The RUN domain of human sorting nexin-29 poses a problem of mixed chemistry: its largely helical site sets acidic and basic side chains beside methionines and a cysteine. A binder must replace the water around any charges it buries while also fitting the nonpolar surface.

Target sequence: SDSDSRVTCLCAQFEAVLQHGLKRSRGLALTAAAIKQAAGFASKTETEPVFWYYVKEVLNKHELQRFYSLRHIASDVGRGRAWLRCALNEHSLERYLHMLLADRCRLSTFYEDWSFVMDEERSSMLPTMAAGLNSILFAINIDNK

Starting antibody Fv: VH: QVQLQESGPGLVKPSETLSLTCTVSGFSDSGYSWHWVRQAPGKGLEWLGVIINTRMTVYNTPFTSRLTISVDTSKNQFSLKLSSVTAADTAVYYCARSRRSLMTHWGQGTLVTVSS VL: EIVLTQSPDFQSVTPKEKVTITCRASQSISKFLHWYQQKPDQSPKLLIKHASKLLSGIPSRFSGSGSGTDFTLTINSLEAEDAATYYCQQYLQRPRTFGQGTKLEIK

The two are predicted to dock like this:
Amino acid sequence: SDSDSRVTCLCAQFEAVLQHGLKRSRGLALTAAAIKQAAGFASKTETEPVFWYYVKEVLNKHELQRFYSLRHIASDVGRGRAWLRCALNEHSLERYLHMLLADRCRLSTFYEDWSFVMDEERSSMLPTMAAGLNSILFAINIDNK
Amino acid sequence: QVQLQESGPGLVKPSETLSLTCTVSGFSDSGYSWHWVRQAPGKGLEWLGVIINTRMTVYNTPFTSRLTISVDTSKNQFSLKLSSVTAADTAVYYCARSRRSLMTHWGQGTLVTVSS
Amino acid sequence: EIVLTQSPDFQSVTPKEKVTITCRASQSISKFLHWYQQKPDQSPKLLIKHASKLLSGIPSRFSGSGSGTDFTLTINSLEAEDAATYYCQQYLQRPRTFGQGTKLEIK
Repeated sequence: SDSDSRVTCLCAQFEAVLQHGLKRSRGLALTAAAIKQAAGFASKTETEPVFWYYVKEVLNKHELQRFYSLRHIASDVGRGRAWLRCALNEHSLERYLHMLLADRCRLSTFYEDWSFVMDEERSSMLPTMAAGLNSILFAINIDNK
Repeated sequence: QVQLQESGPGLVKPSETLSLTCTVSGFSDSGYSWHWVRQAPGKGLEWLGVIINTRMTVYNTPFTSRLTISVDTSKNQFSLKLSSVTAADTAVYYCARSRRSLMTHWGQGTLVTVSS
Repeated sequence: EIVLTQSPDFQSVTPKEKVTITCRASQSISKFLHWYQQKPDQSPKLLIKHASKLLSGIPSRFSGSGSGTDFTLTINSLEAEDAATYYCQQYLQRPRTFGQGTKLEIK
């Protein structure tokens, strides 16, 4: 199981970094009546995005099918977490982080300018941190409720 | 109040190595990128390379075989070494600091002449 | 490598005139372009970040615009102190590259 609190904390830290500064989904404010109704729910139509939205941009068709075919994972939040655990198990997290951080134009379409990943200096630590984890053998269950 | 100052020999013989140091007063070595840029007399600016957060170096393509950028955090310095110089390497050399892609702090520049 | 070509190379201008300098990129760089000012015998100074955003302390007579491949720096009412060489710089890809420069002189 992945009940080890240290593994859970590690995954939560990487998730927090990848979530930071993601641009919100945009709702439509079209008319005065729609604006008035949306004023009570304005932030709901701009629901919190999930880092899976960006991660899937660097995955090929077979990798995407892998995560969409997981039996116990029904949400995009869950797919992002499954991907992260899989990347730790397979020692591929450093490679993925290099891919995710390399395309600054694509990053800027998904992330606000003030996000951690848009911070060239701070985000440069992420692949190095991931490389430091390569000596640890992870066996985390990725298809788990 | 962060100040950068280039230092090194003003004259270098052809085929030798050009070596410069940038000393940073009011230094904080965490969270910044450190660049070298040069400008041949009467010419434009040429970006040479960067060390990002003391971890990763990137060099401009023509210089990848000749250029080394390094940092000494204990001395608040970063350095440039350019090997096998010719007269074409005569230039004013600037060091600069960037944060979040903004190169806002520059040294005054130092002229290096390559001549026999 | 991304090549930036500025136009004109040189322009002789009078105070109070509107001055426009262009920068063309060899491929799209979105808005990943900075403008620098370099006065004689001085180091470069960052004026405009991300194509259009003025840095703090830069006079409002300076403005930048453009996206993709075509970018413009405008000085709406030139002052004598604006005599300098102006450079664009792309920062989409490493290595960063500069344009060749545009020198403005006061008549």

Structures and binding effects alike come from a prediction model, so they are educated guesses rather than measurements. Binder residues are marked VH or VL and numbered sequentially along each chain; unmarked residues are the target's.

Problem: VL Leu92, in CDR-L3, rests against the target's Arg104 and Cys105. What is the verdict on VL Leu92 to Ala?

Solution: Beneficial, by prediction, and the substitution is carried forward. Alanine gives up that packing but forms a backbone-to-backbone hydrogen bond with Arg104, while VH Met56 reaches His98 and Ser124. Removing leucine's bulk probably lets the backbones meet.

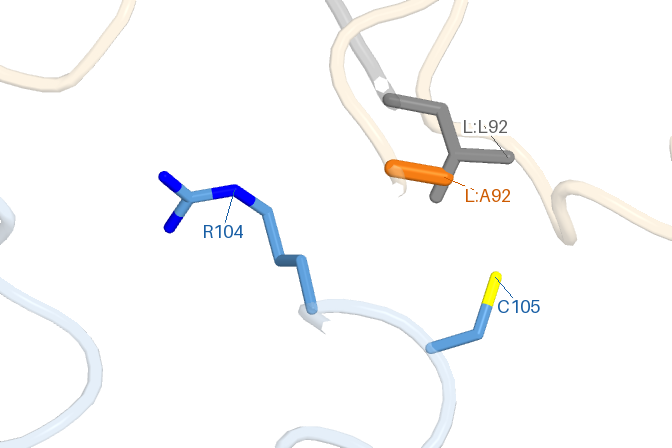
VL Leu92 to Ala is shown beside Arg104 and Cys105, with the old side chain gray, the new one orange and target residues blue. Only one of the repeated predictions is pictured each time, with dashes for its possible hydrogen bonds; the description keeps to bonds found in a majority of the models.

Problem: VH Arg55, in CDR-H2, hydrogen-bonds to Ser124 and lies against Met125 and Thr128. Is the VH Arg55 to Ile variant an upgrade or a downgrade?

Solution: Neither; it is a predicted sideways move, so arginine stays. Isoleucine loses the hydrogen bond but still covers Met125 and Thr128, suggesting that nonpolar contact is enough here.

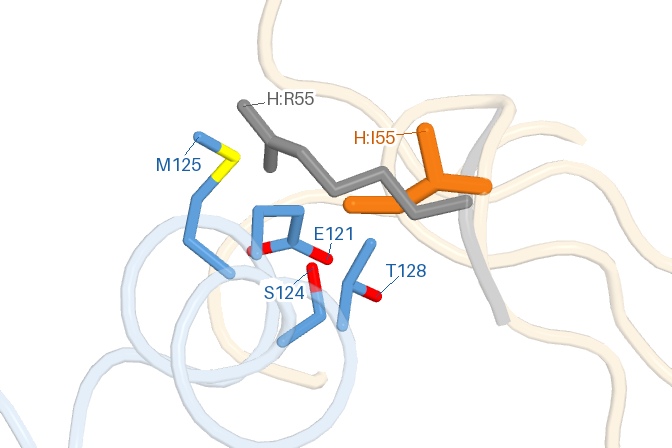
VH Arg55 to Ile is shown with Ser124, Met125 and Thr128.

Problem: VH Ser33, in CDR-H1, touches Glu121 and hydrogen-bonds to it. Does the VH Ser33 to Asn variant gain or lose affinity?

Solution: Neither; computed affinity is about unchanged, and serine stays. Asparagine preserves both contacts. VH Arg99 loses its salt bridges to Asp119 and Glu121, apparently at little cost.

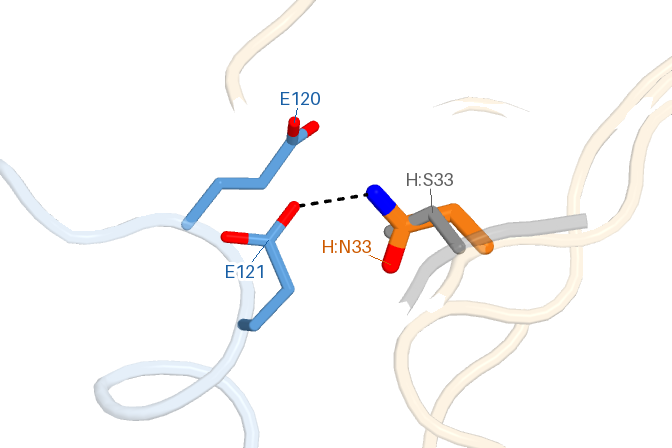
VH Ser33 to Asn is shown with Glu120 and Glu121.

Problem: VL Phe32, in CDR-L1, nestles against Arg104, Cys105, Ser108 and Met118. Would VL Phe32 to Glu hurt binding?

Solution: Yes, it is predicted to hurt badly, and phenylalanine stays. Glutamate loses the ring's packing and brings a negative charge near Asp113, while several CDR-H2 contacts disappear. Lost packing and repulsion probably compound each other.

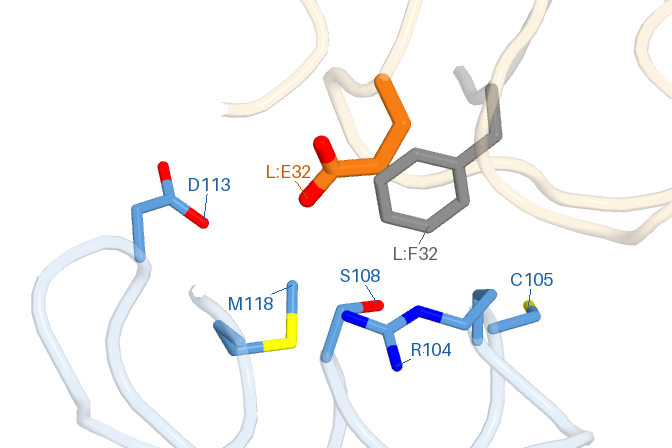
VL Phe32 to Glu is shown with Arg104, Cys105, Ser108, Asp113 and Met118.

Problem: VH Met56, in CDR-H2, contacts His98, Ser124 and Pro127. Will the target be bound less tightly after VH Met56 to Leu?

Solution: No, about equally tightly in the model, and methionine remains. Leucine misses Pro127 but still meets His98 and Ser124, so a similar hydrophobic side chain seems to serve.

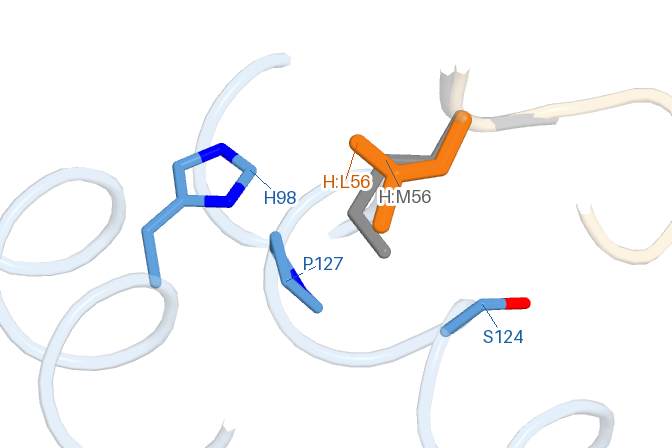
VH Met56 to Leu is shown with His98, Ser124 and Pro127.

Problem: The ring of VL Phe32 covers Arg104, Cys105, Ser108 and Met118. Is the VL Phe32 to Ser variant a worse binder than the best design so far?

Solution: Yes, it is expected to bind worse and is set aside. Serine only grazes Ser108. Since it adds no charge, the loss suggests that the ring's packing matters in itself.

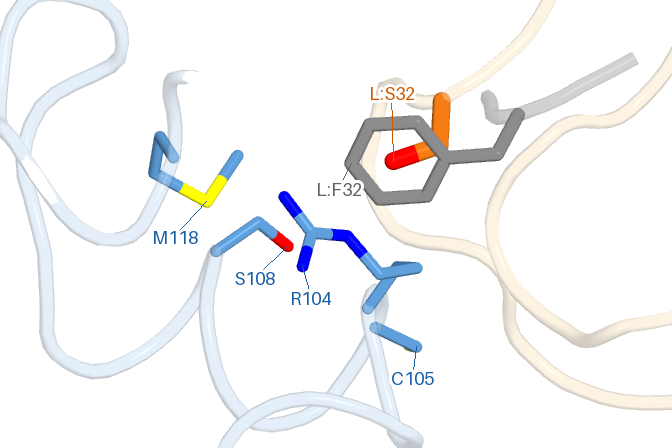
VL Phe32 to Ser is shown with Arg104, Cys105, Ser108 and Met118.

Problem: VH Gly31, in CDR-H1, makes only glancing contact with Glu121. What is the verdict on VH Gly31 to Arg?

Solution: Neutral, by prediction, and it is not adopted. Arginine also just brushes Glu121 and forms no salt bridge, which may be why the opposite charge earns nothing.

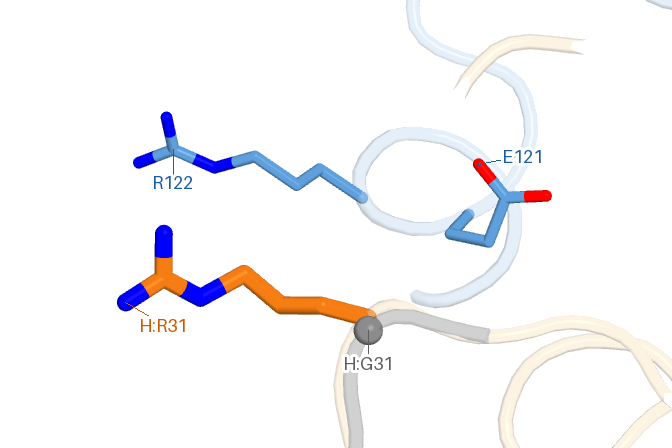
VH Gly31 to Arg is shown with Glu121 and Arg122.

Problem: VL Arg94, in CDR-L3, forms a salt bridge with Glu120 and meets Ala102 through packing and a backbone hydrogen bond. Is VL Arg94 to Trp an upgrade or a downgrade?

Solution: A slight predicted upgrade, and it is carried forward. Tryptophan gives up those contacts and scarcely reaches Glu120. However, VH Ser101 gains a hydrogen bond to Glu120, and VH Arg55 gains one to the Glu121 backbone, so the benefit may be indirect.

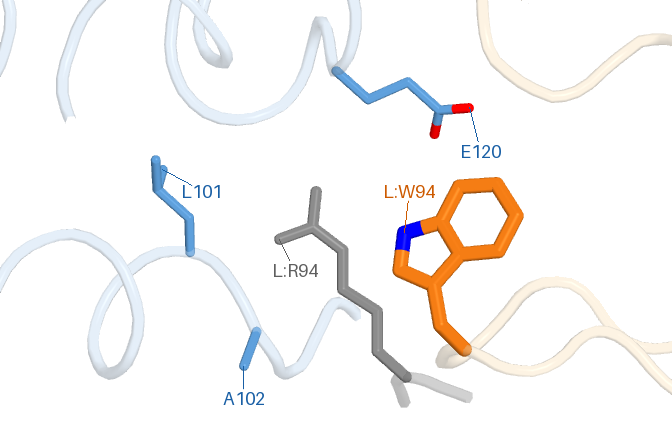
VL Arg94 to Trp is shown with Ala102 and Glu120.

Problem: VH Arg100, in CDR-H3, lies against Asp119 in a salt bridge and hydrogen-bonds to the Asp113 backbone, while its own backbone bonds to Glu121. Does the VH Arg100 to Asn variant gain or lose affinity?

Solution: Neither; modelled affinity holds roughly steady, and arginine stays. Asparagine keeps the Glu121 bond and hydrogen-bonds to the backbones of Met118 and Glu120, plausibly offsetting the lost salt bridge.

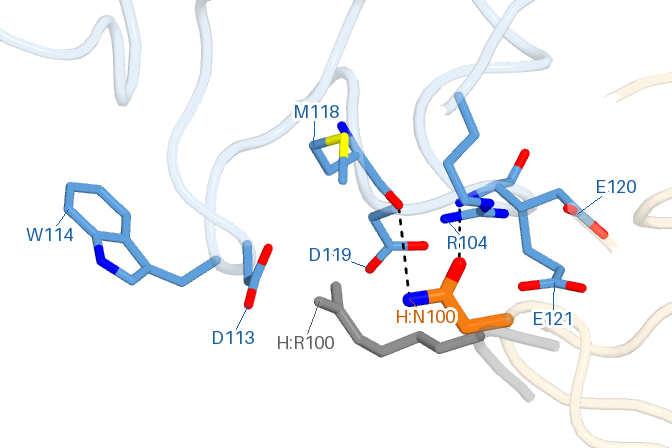
VH Arg100 to Asn is shown with Asp113, Met118, Asp119, Glu120 and Glu121.

Problem: VH Arg99 forms salt bridges with Asp119 and Glu121 but sits near the positive Arg122. Would VH Arg99 to Lys hurt binding?

Solution: No, little effect is expected, and arginine remains. Lysine loses both bridges and only skims Glu121. Exposed ion pairs often give little net benefit, and relief from Arg122 at this position may also compensate.

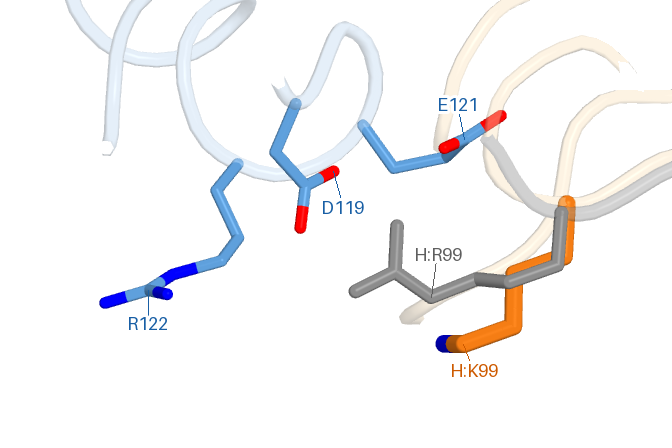
VH Arg99 to Lys is shown with Asp119, Glu121 and Arg122.

Problem: VL Ala92 shares a backbone hydrogen bond with Arg104. Will the target be bound less tightly after VL Ala92 to Asp?

Solution: No, about as tightly by prediction, so alanine stays. Aspartate keeps that bond, adds others to the Arg104 and Cys105 backbones, and touches Cys105. Its closeness to the negative Asp103 and the loss of some CDR-H2 contacts may cancel those gains.

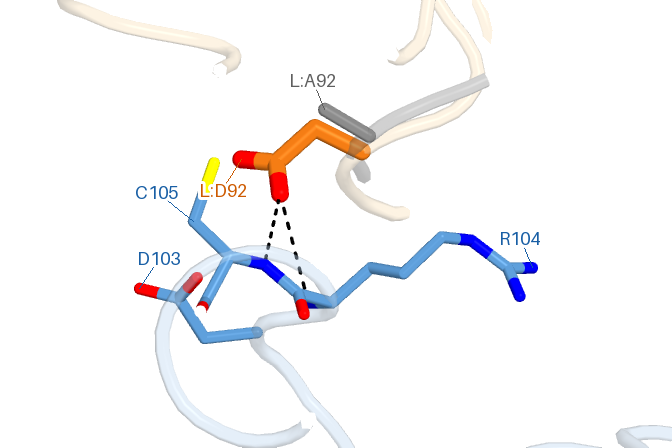
VL Ala92 to Asp is shown with Asp103, Arg104 and Cys105.

Problem: VH Ser98, in CDR-H3, has only faint contact with Glu121. Is the VH Ser98 to Tyr variant a worse binder than the best design so far?

Solution: Yes, it is predicted to bind far worse and is dropped. Tyrosine gains a hydrogen bond to Glu120, but VH Ser33, VH Asn53 and VH Arg55 each lose a contact with Glu121. The bulky ring probably disturbs the fit around that glutamate.

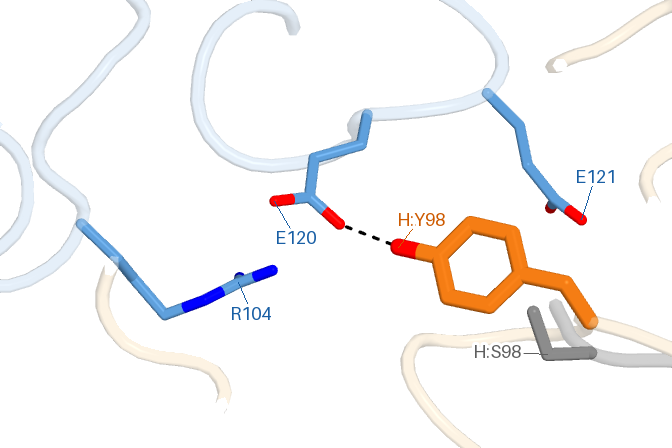
VH Ser98 to Tyr is shown with Arg104, Glu120 and Glu121.

Problem: VH Gly31, lacking a side chain, still hardly meets Glu121. What is the verdict on VH Gly31 to Leu?

Solution: Slightly beneficial in the model, and it is carried forward. Leucine settles against Arg122, a contact that neither glycine nor arginine makes. This packing may just outweigh the loss of some CDR-H2 contacts.

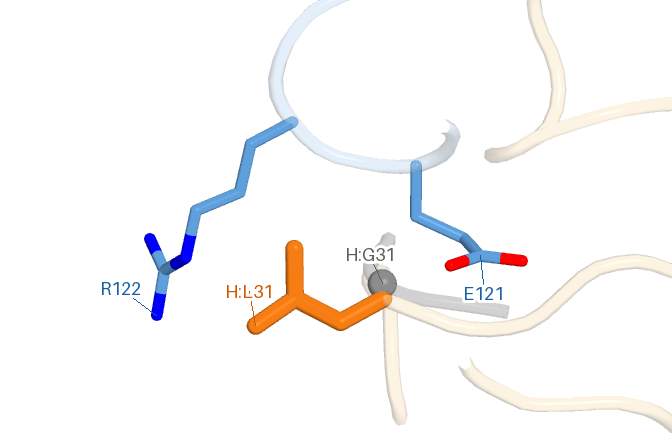
VH Gly31 to Leu is shown with Glu121 and Arg122.

Problem: VH Asn53, in CDR-H2, leans on Glu121 and hydrogen-bonds to its backbone. Is VH Asn53 to Asp an upgrade or a downgrade?

Solution: Neither; it is a computed sideways move, and asparagine stays. Aspartate only brushes Glu121 and Ser124, but VH Arg55 picks up hydrogen bonds to the Glu121 backbone and Ser124, perhaps making up the difference.

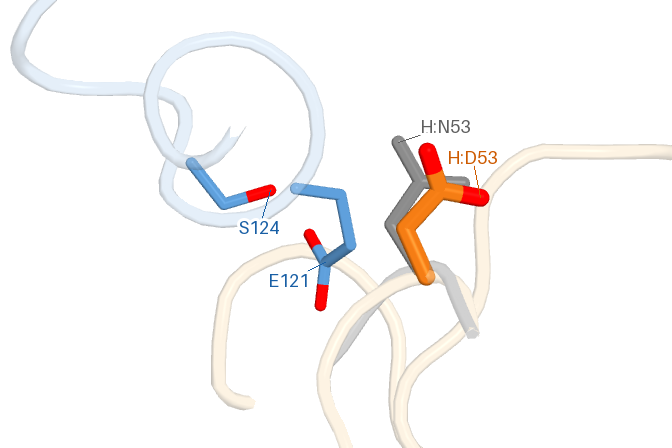
VH Asn53 to Asp is shown with Glu121 and Ser124.

Problem: VH Tyr32, in CDR-H1, has marginal contact with Glu121. Does the VH Tyr32 to Lys variant gain or lose affinity?

Solution: Neither; predicted affinity is much the same, and tyrosine stays. Lysine likewise remains at the fringe of Glu121, probably too weakly engaged for its charge to count.

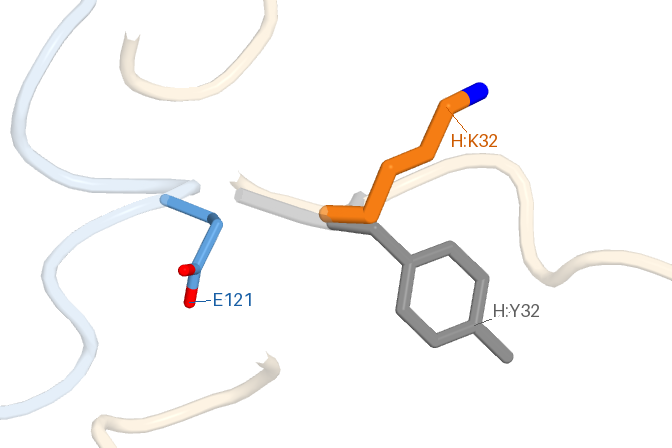
VH Tyr32 to Lys is shown with Glu121.

The best design overall combines VL Leu92 to Ala, VL Arg94 to Trp and VH Gly31 to Leu. It is predicted to bind far better than the start, and its interface is modelled with confidence.

Final sequence: VH: QVQLQESGPGLVKPSETLSLTCTVSGFSDSLYSWHWVRQAPGKGLEWLGVIINTRMTVYNTPFTSRLTISVDTSKNQFSLKLSSVTAADTAVYYCARSRRSLMTHWGQGTLVTVSS VL: EIVLTQSPDFQSVTPKEKVTITCRASQSISKFLHWYQQKPDQSPKLLIKHASKLLSGIPSRFSGSGSGTDFTLTINSLEAEDAATYYCQQYAQWPRTFGQGTKLEIK

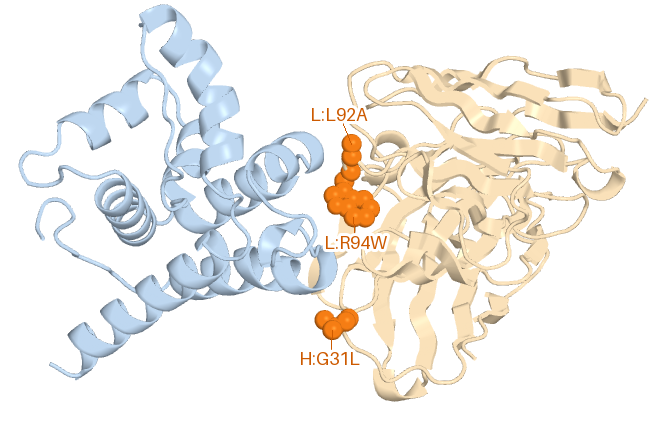
The final complex is shown with the target pale blue, the binder pale orange and the side chains that differ from the start as orange spheres.

The predictions favor a binder that holds two patches. On one, the aromatic ring of VL Phe32 covers Arg104, Cys105 and Ser108, and a short side chain at VL position 92 appears to let the backbone bond to Arg104. On the other, the polar VH Ser33, VH Arg99, VH Arg100 and VH Ser101 engage the acidic stretch from Asp119 to Glu121, with a small serine at VH position 98 apparently leaving them room. Leucine at VH position 31 and tryptophan at VL position 94 each add a little, and VH positions 55 and 56 accept nonpolar replacements.

The predictions argue against a small or acidic replacement for VL Phe32 and against a bulky ring at VH position 98. Individual salt bridges appear dispensable, and extra positive charge at the edge of Glu121 brings no expected gain, so preserving the fit seems to matter more than adding charge.